# An antibody Fv against the strands of a TOBE domain

A glutamate on a beta strand is the landmark of this site, with a leucine, a phenylalanine and an arginine from the starting antibody gathered around it. It belongs to a TOBE domain-containing protein from Carnobacteriaceae, and the sequence here may be just one domain of that protein.

Target: QEVYDYPANTFVGGFIGSPAMNFFDVTLDGRHITNGNGLTIEIPEGKLKTLREKGYGDNSKLTFGIRPEDIHSESIALSTYPGSIVNAKVVVSELLGAETMLYSQVGDFEFIARVDARDYHRPGEEIQLAFNMSKSHFFDPETTEVIR

Starting Fv: VH: DVQLQESGPSLVKPSQTLSLTCSVTGDSRSSLFWSWIRKFPGNRLEYMGYVFGFGGTKYNPSLKSRISITRDTSKNQYYLDLNSVTTEDTATYYCANILRGYWGQGTLVTVSA VL: DIVLTQSPATLSVTPGNSVSLSCRASQSISDALHWYQQKSHESPRLLIKYATTLNSGIPSRFSGSGSGTDFTLSINSVETEDFGMYFCQQNYGAQWTFGGGTKLEIK

A model of the two together, with the target as the first chain:
């Protein structure tokens, strides 16, 4: 559980989990991370403080990680996390029993959201997805080590 | 700089299996969709299929009984196997992440006795 | 599955003039239509994503329009480097398909 919730580096985060963690190349900009191409997400205060204390400031490149199960499509999540909503295009939607895997794009970035089967969306739909940033992970892009 | 490179035989005999490898370098591991496409003489493109996520596949129905697309994430390689080839399978074969616009250079495979 | 019909098959144009290329889908595909250029002995090059979005690094003389079943690629003031094959491609259905292509050639 410790390794799953607190991976030490991007290799561990990418290895542990089914499906594995999503990774995004982002830049820190004020209170946000951005990829310059449709992804802009507010960073929780505590995580921003940690990033700054570790020497990551504006324009620093970061690897942002978040697990598929921490990305949500239901309306209550959208109202709960208004600063971390991403507009994404669904490319493939895979119904697996009680869950649906939404293989999605934002700009040139591809990622997976694991949502309830009732939140199925058709390929081609543009949808809003809420990222639960309390579950976010940040890694140094050169060393691959987690920043915490 | 993402780069894709196809490799494999340039000549295959009828009834054999055509096996190709796509090697990917420079990818930040954010790509989830990897495709095989072929171009026939006469400039017709055919989407053969793709592998996505952690092993899901979608295949062109006309090829479904003969095609297999697989991946080896540790080597960052993607594979095409096309069984029971005929001369009609002569084409230039491409691997691609079509959603991001990355393509290999293509490899001509001739099926001939 | 979803058939993409491109017209015309060949389009002859004098450099400096503008052209439009058509792609028609056999059923509605929303905006899930992409445009590619392929020159002789080169790999396909992505021009337009999702009907209207210009891909990074593509000259602004290229533009796309349409939704549903009818899509158009426009080239404003064709340059000599633009001659070659153009393909539309859809990713709406489970089976992704290409159109038959339009050859753009010098008049």
């Amino acid at each position: 559980q410790e390794v799953y919730d607190y991976p030490a580096n991007t290799f561990v985060g990418g290895f542990i989990g089914s499906p594995a963690m999503n990774f995004f190349d982002v830049t820190l900009d004020g209170r946000h991370i951005t990829n310059g191409n449709g992804l802009t997400i507010e960073i929780p205060e505590g995580k921003l403080k940690t990033l700054r204390e570790k020497g990551y400031g504006d324009n620093s490149k970061l690897t942002f990680g978040i697990r598929p199960e921490d990305i949500h499509s239901e309306s209550i999540a959208l109202s709960t996390y208004p600063g971390s909503i991403v507009n994404a295009k669904v490319v493939v939607s895979e119904l697996l029993g009680a869950e649906t895997m939404l293989y999605s794009q934002v700009g040139d970035f591809e990622f997976i959201a694991r949502v309830d089967a009732r939140d199925y969306h058709r390929p081609g739909e543009e949808i809003q997805l809420a990222f639960n940033m309390s579950k976010s992970h940040f890694f140094d892009p050169e060393t691959t080590e987690v920043i915490r | 700089d993402v780069q894709l490179q196809e490799s494999g035989p340039s000549l295959v005999k009828p009834s054999q299996t055509l096996s190709l490898t796509c090697s990917v370098t420079g990818d930040s591991r954010s790509s989830l969709f990897w495709s095989w496409i072929r171009k026939f003489p006469g400039n017709r493109l055919e989407y053969m299929g793709y592998v996505f996520g952690f092993g899901g596949t979608k295949y062109n129905p006309s090829l479904k009984s003969r095609i297999s697309i697989t991946r080896d994430t540790s080597k960052n390689q993607y594979y095409l196997d096309l069984n029971s080839v005929t001369t009609e399978d002569t084409a230039t074969y491409y691997c691609a992440n079509i959603l991001r616009g990355y393509w290999g250079q293509g490899t001509l495979v001739t099926v001939s006795a | 599955d979803i058939v993409l019909t491109q017209s015309p098959a060949t389009l002859s144009v004098t450099p400096g003039n503008s052209v439009s290329l058509s792609c028609r889908a056999s059923q509605s595909i929303s905006d899930a239509l992409h445009w590619y250029q392929q020159k002789s002995h080169e790999s396909p090059r992505l021009l337009i994503k999702y009907a209207t979005t210009l891909n990074s690094g593509i000259p602004s003389r290229f533009s796309g329009s349409g939704s549903g079943t009818d899509f158009t690629l426009s080239i404003n003031s064709v340059e000599t480097e633009d001659f070659g094959m153009y393909f539309c491609q859809q990713n709406y259905g489970a089976q992704w398909t290409f159109g038959g292509g339009t050859k753009l050639e010098i008049k």

All structures and outcomes here are computed rather than measured, and real binding may differ. HC and LC mark the antibody's heavy and light chains, and unprefixed residues, such as that glutamate, E110, are the target's. Numbering is sequential along each chain. Each round is compared with the parent sequence, the best design up to that point.

## The starting contacts, from F109 to V91

Round 1 makes HC S30D + LC Y50F, and the predicted effect is negative. HC S30 rests against F109, whereas the aspartate only grazes G14. Removing the hydroxyl of LC Y50 costs the hydrogen bond to Q105, although the ring stays on K89 and adds V91 and G124. HC R100 also loses its bond to the D108 backbone. The new packing apparently fails to repay these losses, but either edit could be responsible.

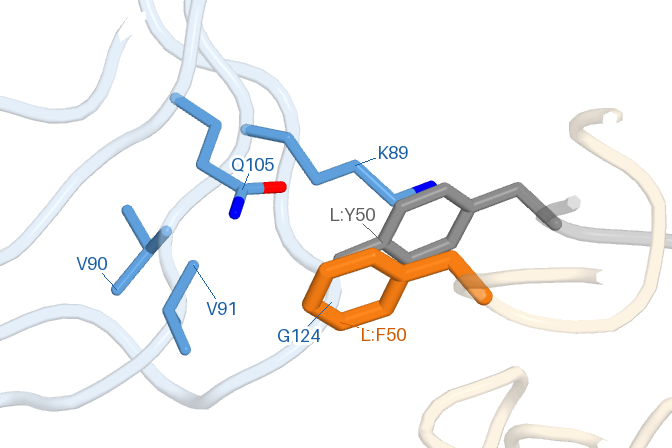
LC Y50F near K89, V91, Q105 and G124, with the old side chain gray, the new one orange and target residues blue. In every panel, a dashed line is a polar contact in that particular model; a bond that most other predictions lack is treated as absent in the text.

With HC S31N + HC R100Y in round 2, predicted affinity falls sharply. HC S31 hardly reaches E110, while HC R100 lies against it and hydrogen-bonds to the D108 backbone. The variant cannot be placed reliably. Losing a positive charge beside these acidic residues is a plausible cause, though the asparagine may contribute.

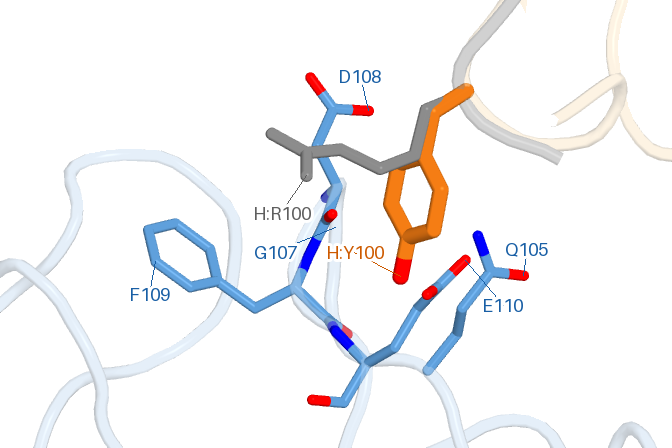
HC R100Y, overlaid on the earlier design's pose, near D108, F109 and E110.

Round 3, HC Y50Q + HC F52D, is computed to be strongly unfavorable. In the parent sequence both rings cover V92, and HC F52 also meets E94 and Y103. No dependable binding mode emerges for the variant. Presumably the smaller polar groups cover this surface poorly, and the aspartate would bring a like charge toward E94.

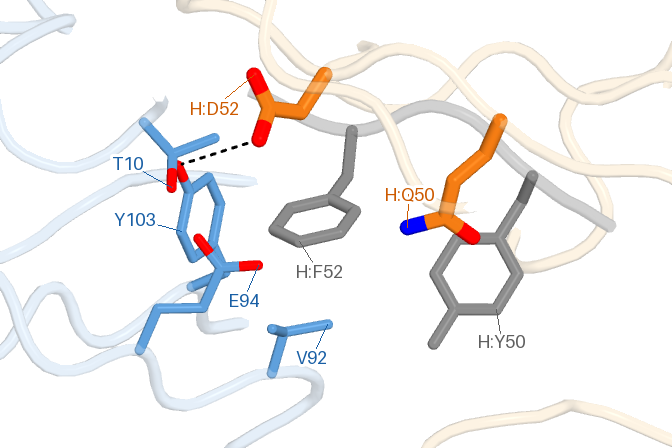
HC Y50Q + HC F52D beside V92, E94 and Y103.

In round 4, HC L32K + LC N91F is predicted to diminish binding. HC L32 packs against E110, F111 and I112. Lysine preserves the backbone hydrogen bond to E110 but gives up F111, suggesting that a branched, nonpolar side chain fits better. At LC 91, phenylalanine only skims V91, as asparagine does, so it offers little in return.

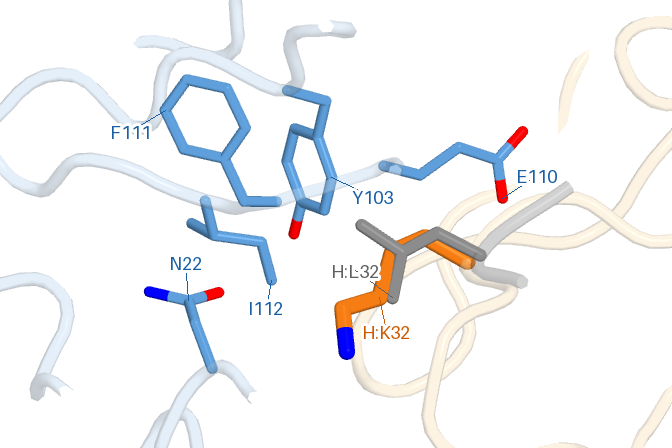
HC L32K among Y103, E110, F111 and I112.

## The P123 rim and the valine patch

Round 5 combines HC S28Y + HC Y50D + LC Y92D, with a strongly negative predicted effect. In the parent sequence, HC S28 has no stable partner, LC Y92 brushes P123, and HC Y50 sits on V92. The variant's placement is too uncertain to read. As in round 3, a polar group replaces the ring at HC 50, but neither round isolates that change.

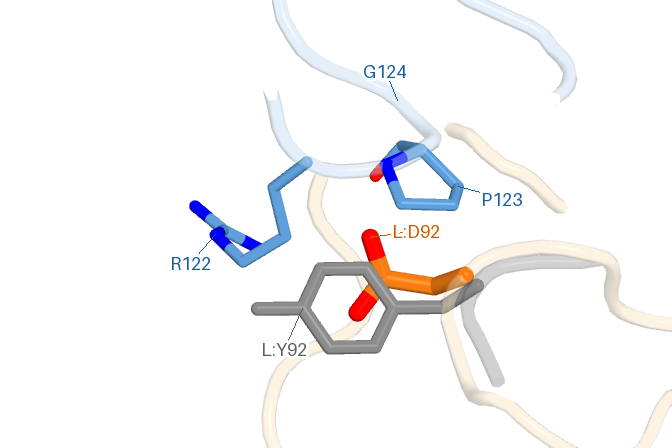
LC Y92D near R122, P123 and G124.

HC S30Y + HC F33V + LC Y92R, in round 6, is predicted to be highly deleterious. Again there is no trustworthy geometry. HC F33 spans V91, V92, Y103 and E110, a surface that valine is probably too short to cover. A bulky tyrosine beside F109 or an arginine near P123 could add to the damage.

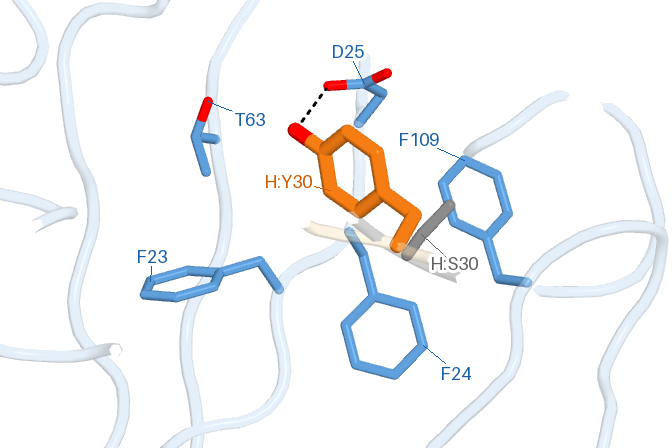
HC S30Y with F23, F24, D25 and F109.

## The F23 backbone and the Y103 face

Round 7 brings HC S30N + HC F52Y, and predicted affinity rises. HC N30 keeps the F109 contact and hydrogen-bonds to the F23 backbone, while its own main chain pairs with that of E110. HC Y52 retains the ring's packing on V92, E94 and Y103 and adds a hydrogen bond to E94, a natural partner for its hydroxyl. Each edit adds polar bonding while preserving its packing, so either could explain the gain. Both are carried forward.

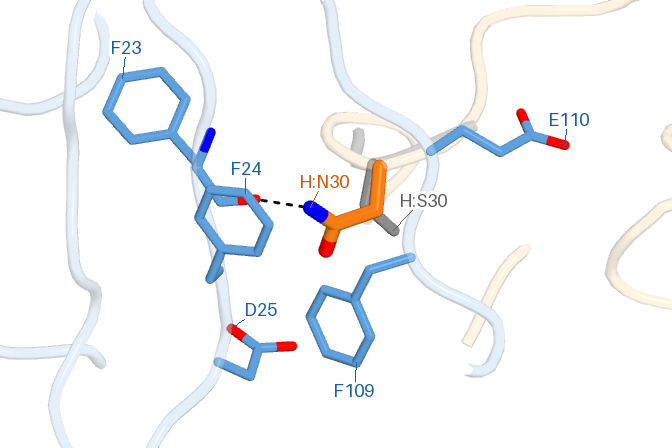
HC S30N with F23, D25, F109 and E110.

Round 8, HC G53S + HC G55D + LC A32S, is predicted to be beneficial. HC S53 settles against Y103, which the glycine scarcely reaches. LC S32 just meets G124, and HC D55 makes no lasting contact. Meanwhile HC F54 leaves P19 and HC L99 leaves E110. The Y103 packing is the most visible gain, although replacing glycines might also stiffen the loop. All three edits enter the parent sequence.

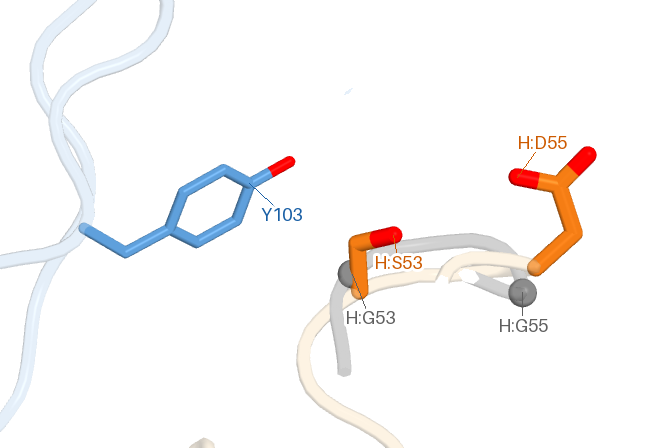
HC G53S + HC G55D shown with Y103.

## The D108 and S18 loops

In round 9, HC R100H + LC W96F is predicted to diminish binding greatly. Histidine keeps the bond to the D108 backbone and the packing on D108 and E110, but lacks the D108 salt bridge that arginine makes in this comparison. That fits a shorter, mostly neutral side chain. The smaller ring at LC 96 nearly loses V91. Both losses may matter, and added packing by HC Y50 and HC L99 does not offset them.

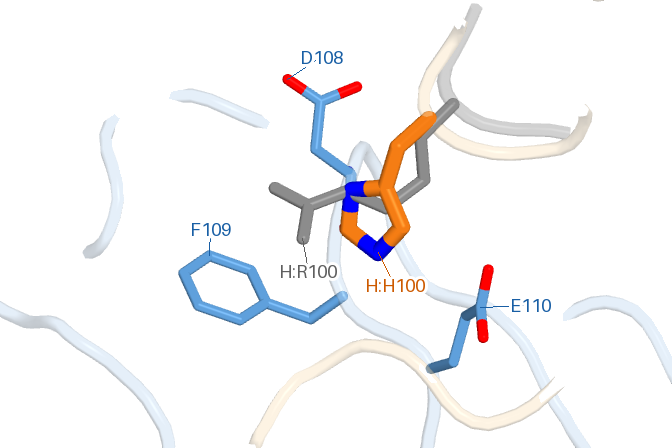
HC R100H beside D108, F109 and E110.

The predicted effect of HC F54R + HC I98T in round 10 is positive. HC F54 has no settled contact by this stage, whereas arginine reaches S18 with a hydrogen bond. A long polar side chain probably suits this edge better than an unpartnered ring. Neither residue at HC 98 holds a target contact, so any contribution there is likely indirect. Both edits are kept, even though LC D31 now lies near the like-charged E126.

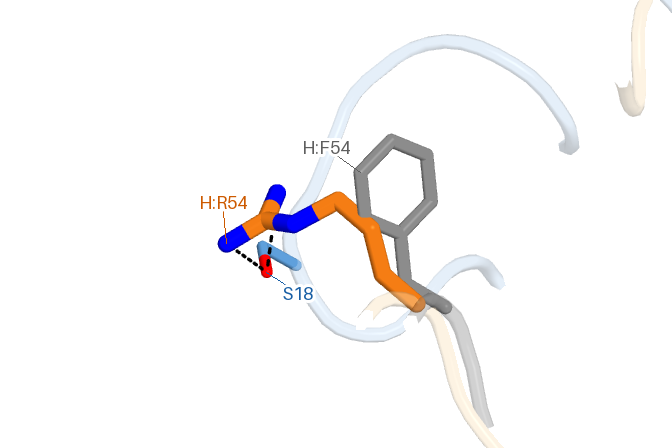
HC F54R shown with S18.

## Around K89 and Y103

Round 11 tries HC Y52V + LC D31R, and predicted affinity falls. Valine keeps Y103 but loses V92 and E94, including the hydrogen bond, and HC S53 slips off Y103. Reversing the charge at LC 31 ends the clash of charges with E126 but also the salt bridge to K89. New bonds from HC R54 to the backbone of F15 and G17 are apparently too little compensation.

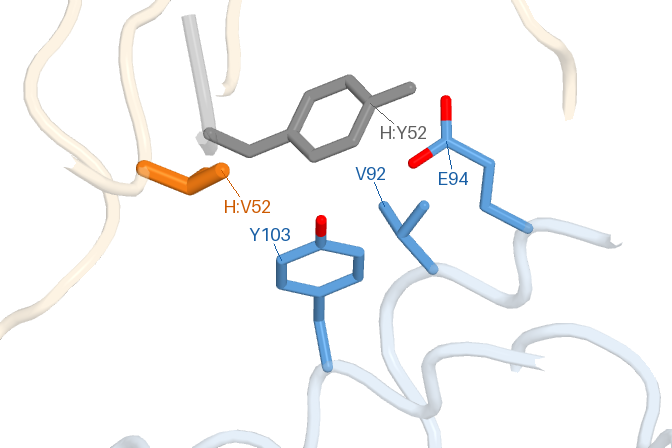
HC Y52V beside V92, E94 and Y103.

HC S31N + LC S32D is computed to be unfavorable in round 12. LC D32 gains a salt bridge to K89, while HC N31 touches E110 as lightly as the serine does. These contacts do not explain the result. Another acid beside LC D31 may carry a cost, or the asparagine, also present in round 2, may disturb its loop.

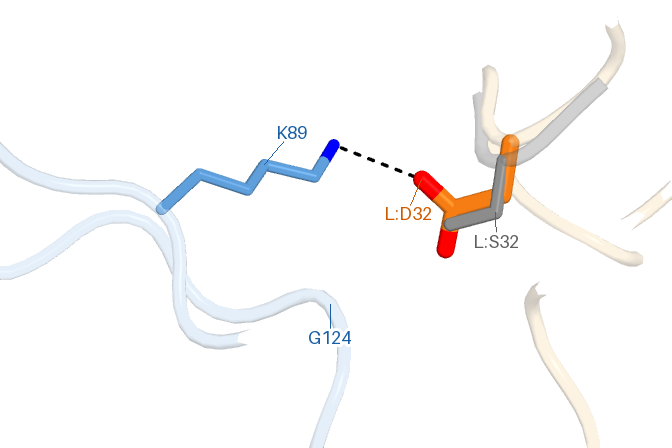
LC S32D near K89 and G124.

For round 13, HC F33L + LC Y92F, the predicted effect is negative. Leucine holds Y103 and the backbone bond to E110, but no longer packs against V91, V92 or E110. Nearby, HC N30 trades the F23 backbone for D25, and HC S53 and HC R100 lose packing. LC 92 stays marginal at P123, so the loss of the broad ring at HC 33 is the likelier cause, consistent with round 6.

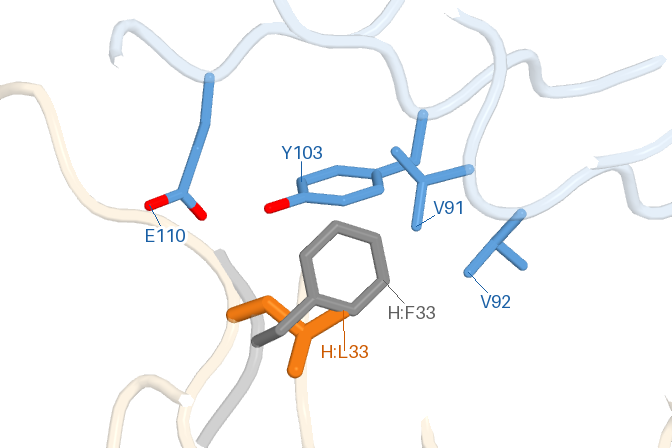
HC F33L among V91, V92, Y103 and E110.

Round 14, HC S53D + LC D31E + LC Y92N, is predicted to be deleterious. HC D53 keeps Y103 and adds I112, though a carboxylate may be poorly suited to such nonpolar company. LC E31 loses the K89 salt bridge despite keeping its charge, which suggests that side-chain length matters. LC N92 remains peripheral, and HC N30 loses its bond to F23.

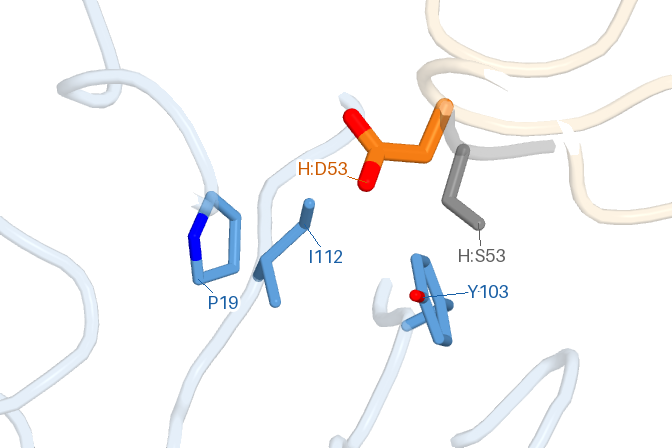
HC S53D near P19, Y103 and I112.

## The E110 to I112 strand

With HC L32F + HC Y52N + HC N97E in round 15, predicted affinity falls steeply. The variant has no reliable placement, but the parent sequence suggests reasons. HC N97 hydrogen-bonds to E110, so glutamate would set acid against acid. Asparagine at HC 52 removes the ring covering V92 and Y103, and phenylalanine may be too bulky for the leucine's place on the strand.

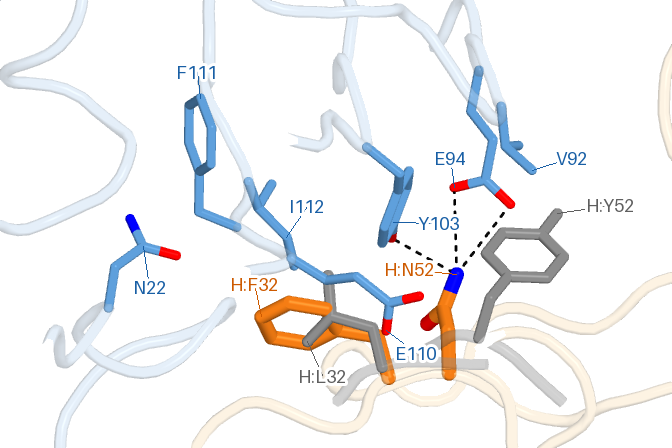
HC L32F + HC Y52N with V92, E94, Y103, E110, F111 and I112.

Round 16 pairs HC N30I + HC L32F and is computed to be very unfavorable. Isoleucine loses the asparagine's contacts with F23, F109 and E110. HC F32 retains only I112, and the backbone bonds from HC 32 and HC 33 to E110 disappear. The new side chains seem to shift the loop off the strand, though their separate shares are unknown.

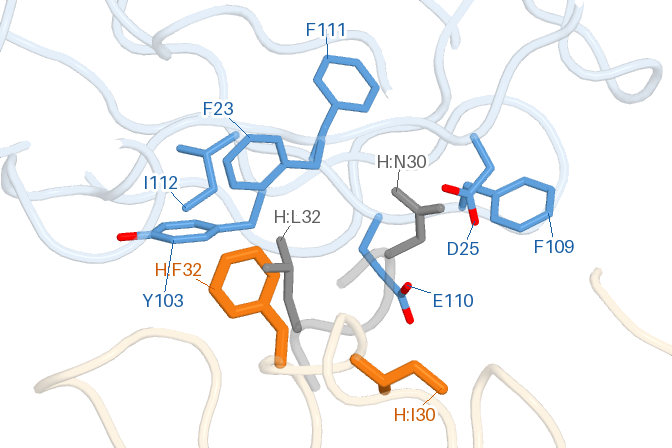
HC N30I + HC L32F with F23, F109, E110, F111 and I112.

## The assembled interface

The best design is the one from round 10, with predicted binding far better than the start. It carries HC S30N + HC F52Y + HC G53S + HC F54R + HC G55D + HC I98T + LC A32S.

Final Fv: VH: DVQLQESGPSLVKPSQTLSLTCSVTGDSRNSLFWSWIRKFPGNRLEYMGYVYSRDGTKYNPSLKSRISITRDTSKNQYYLDLNSVTTEDTATYYCANTLRGYWGQGTLVTVSA VL: DIVLTQSPATLSVTPGNSVSLSCRASQSISDSLHWYQQKSHESPRLLIKYATTLNSGIPSRFSGSGSGTDFTLSINSVETEDFGMYFCQQNYGAQWTFGGGTKLEIK

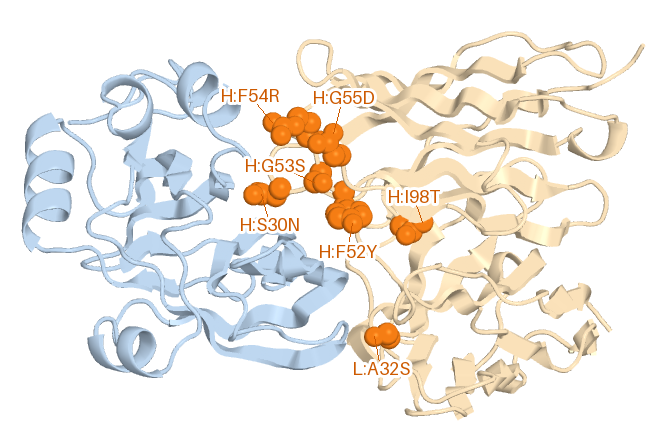
The whole final complex, with the target pale blue, the binder pale orange and side chains that differ from the start as orange spheres.

Because every round changes several residues, the preferences at single positions are inferences. The predictions favor a CDR-H1 whose backbone bonds to E110, with asparagine at HC 30 reaching F23, leucine at HC 32 against F111 and I112, and phenylalanine at HC 33 spread across V91, V92 and Y103. In CDR-H2 they favor tyrosine at HC 52 to pack and bond to E94, a small serine at HC 53 on Y103, and a long hydrogen-bond donor at HC 54 toward S18.

Around that core, they favor keeping HC N97 and HC R100 at the acidic E110 and D108, aspartate at LC 31 for K89, the LC Y50 hydroxyl for Q105, and the large ring of LC W96 on V91. They disfavor shrinking the aromatics over the valines, putting charge or extra bulk at HC 32, and pointing acids toward E94 or E110. An added salt bridge is no guarantee of a predicted gain, and the favored designs add contacts while leaving the central packing and backbone bonds intact.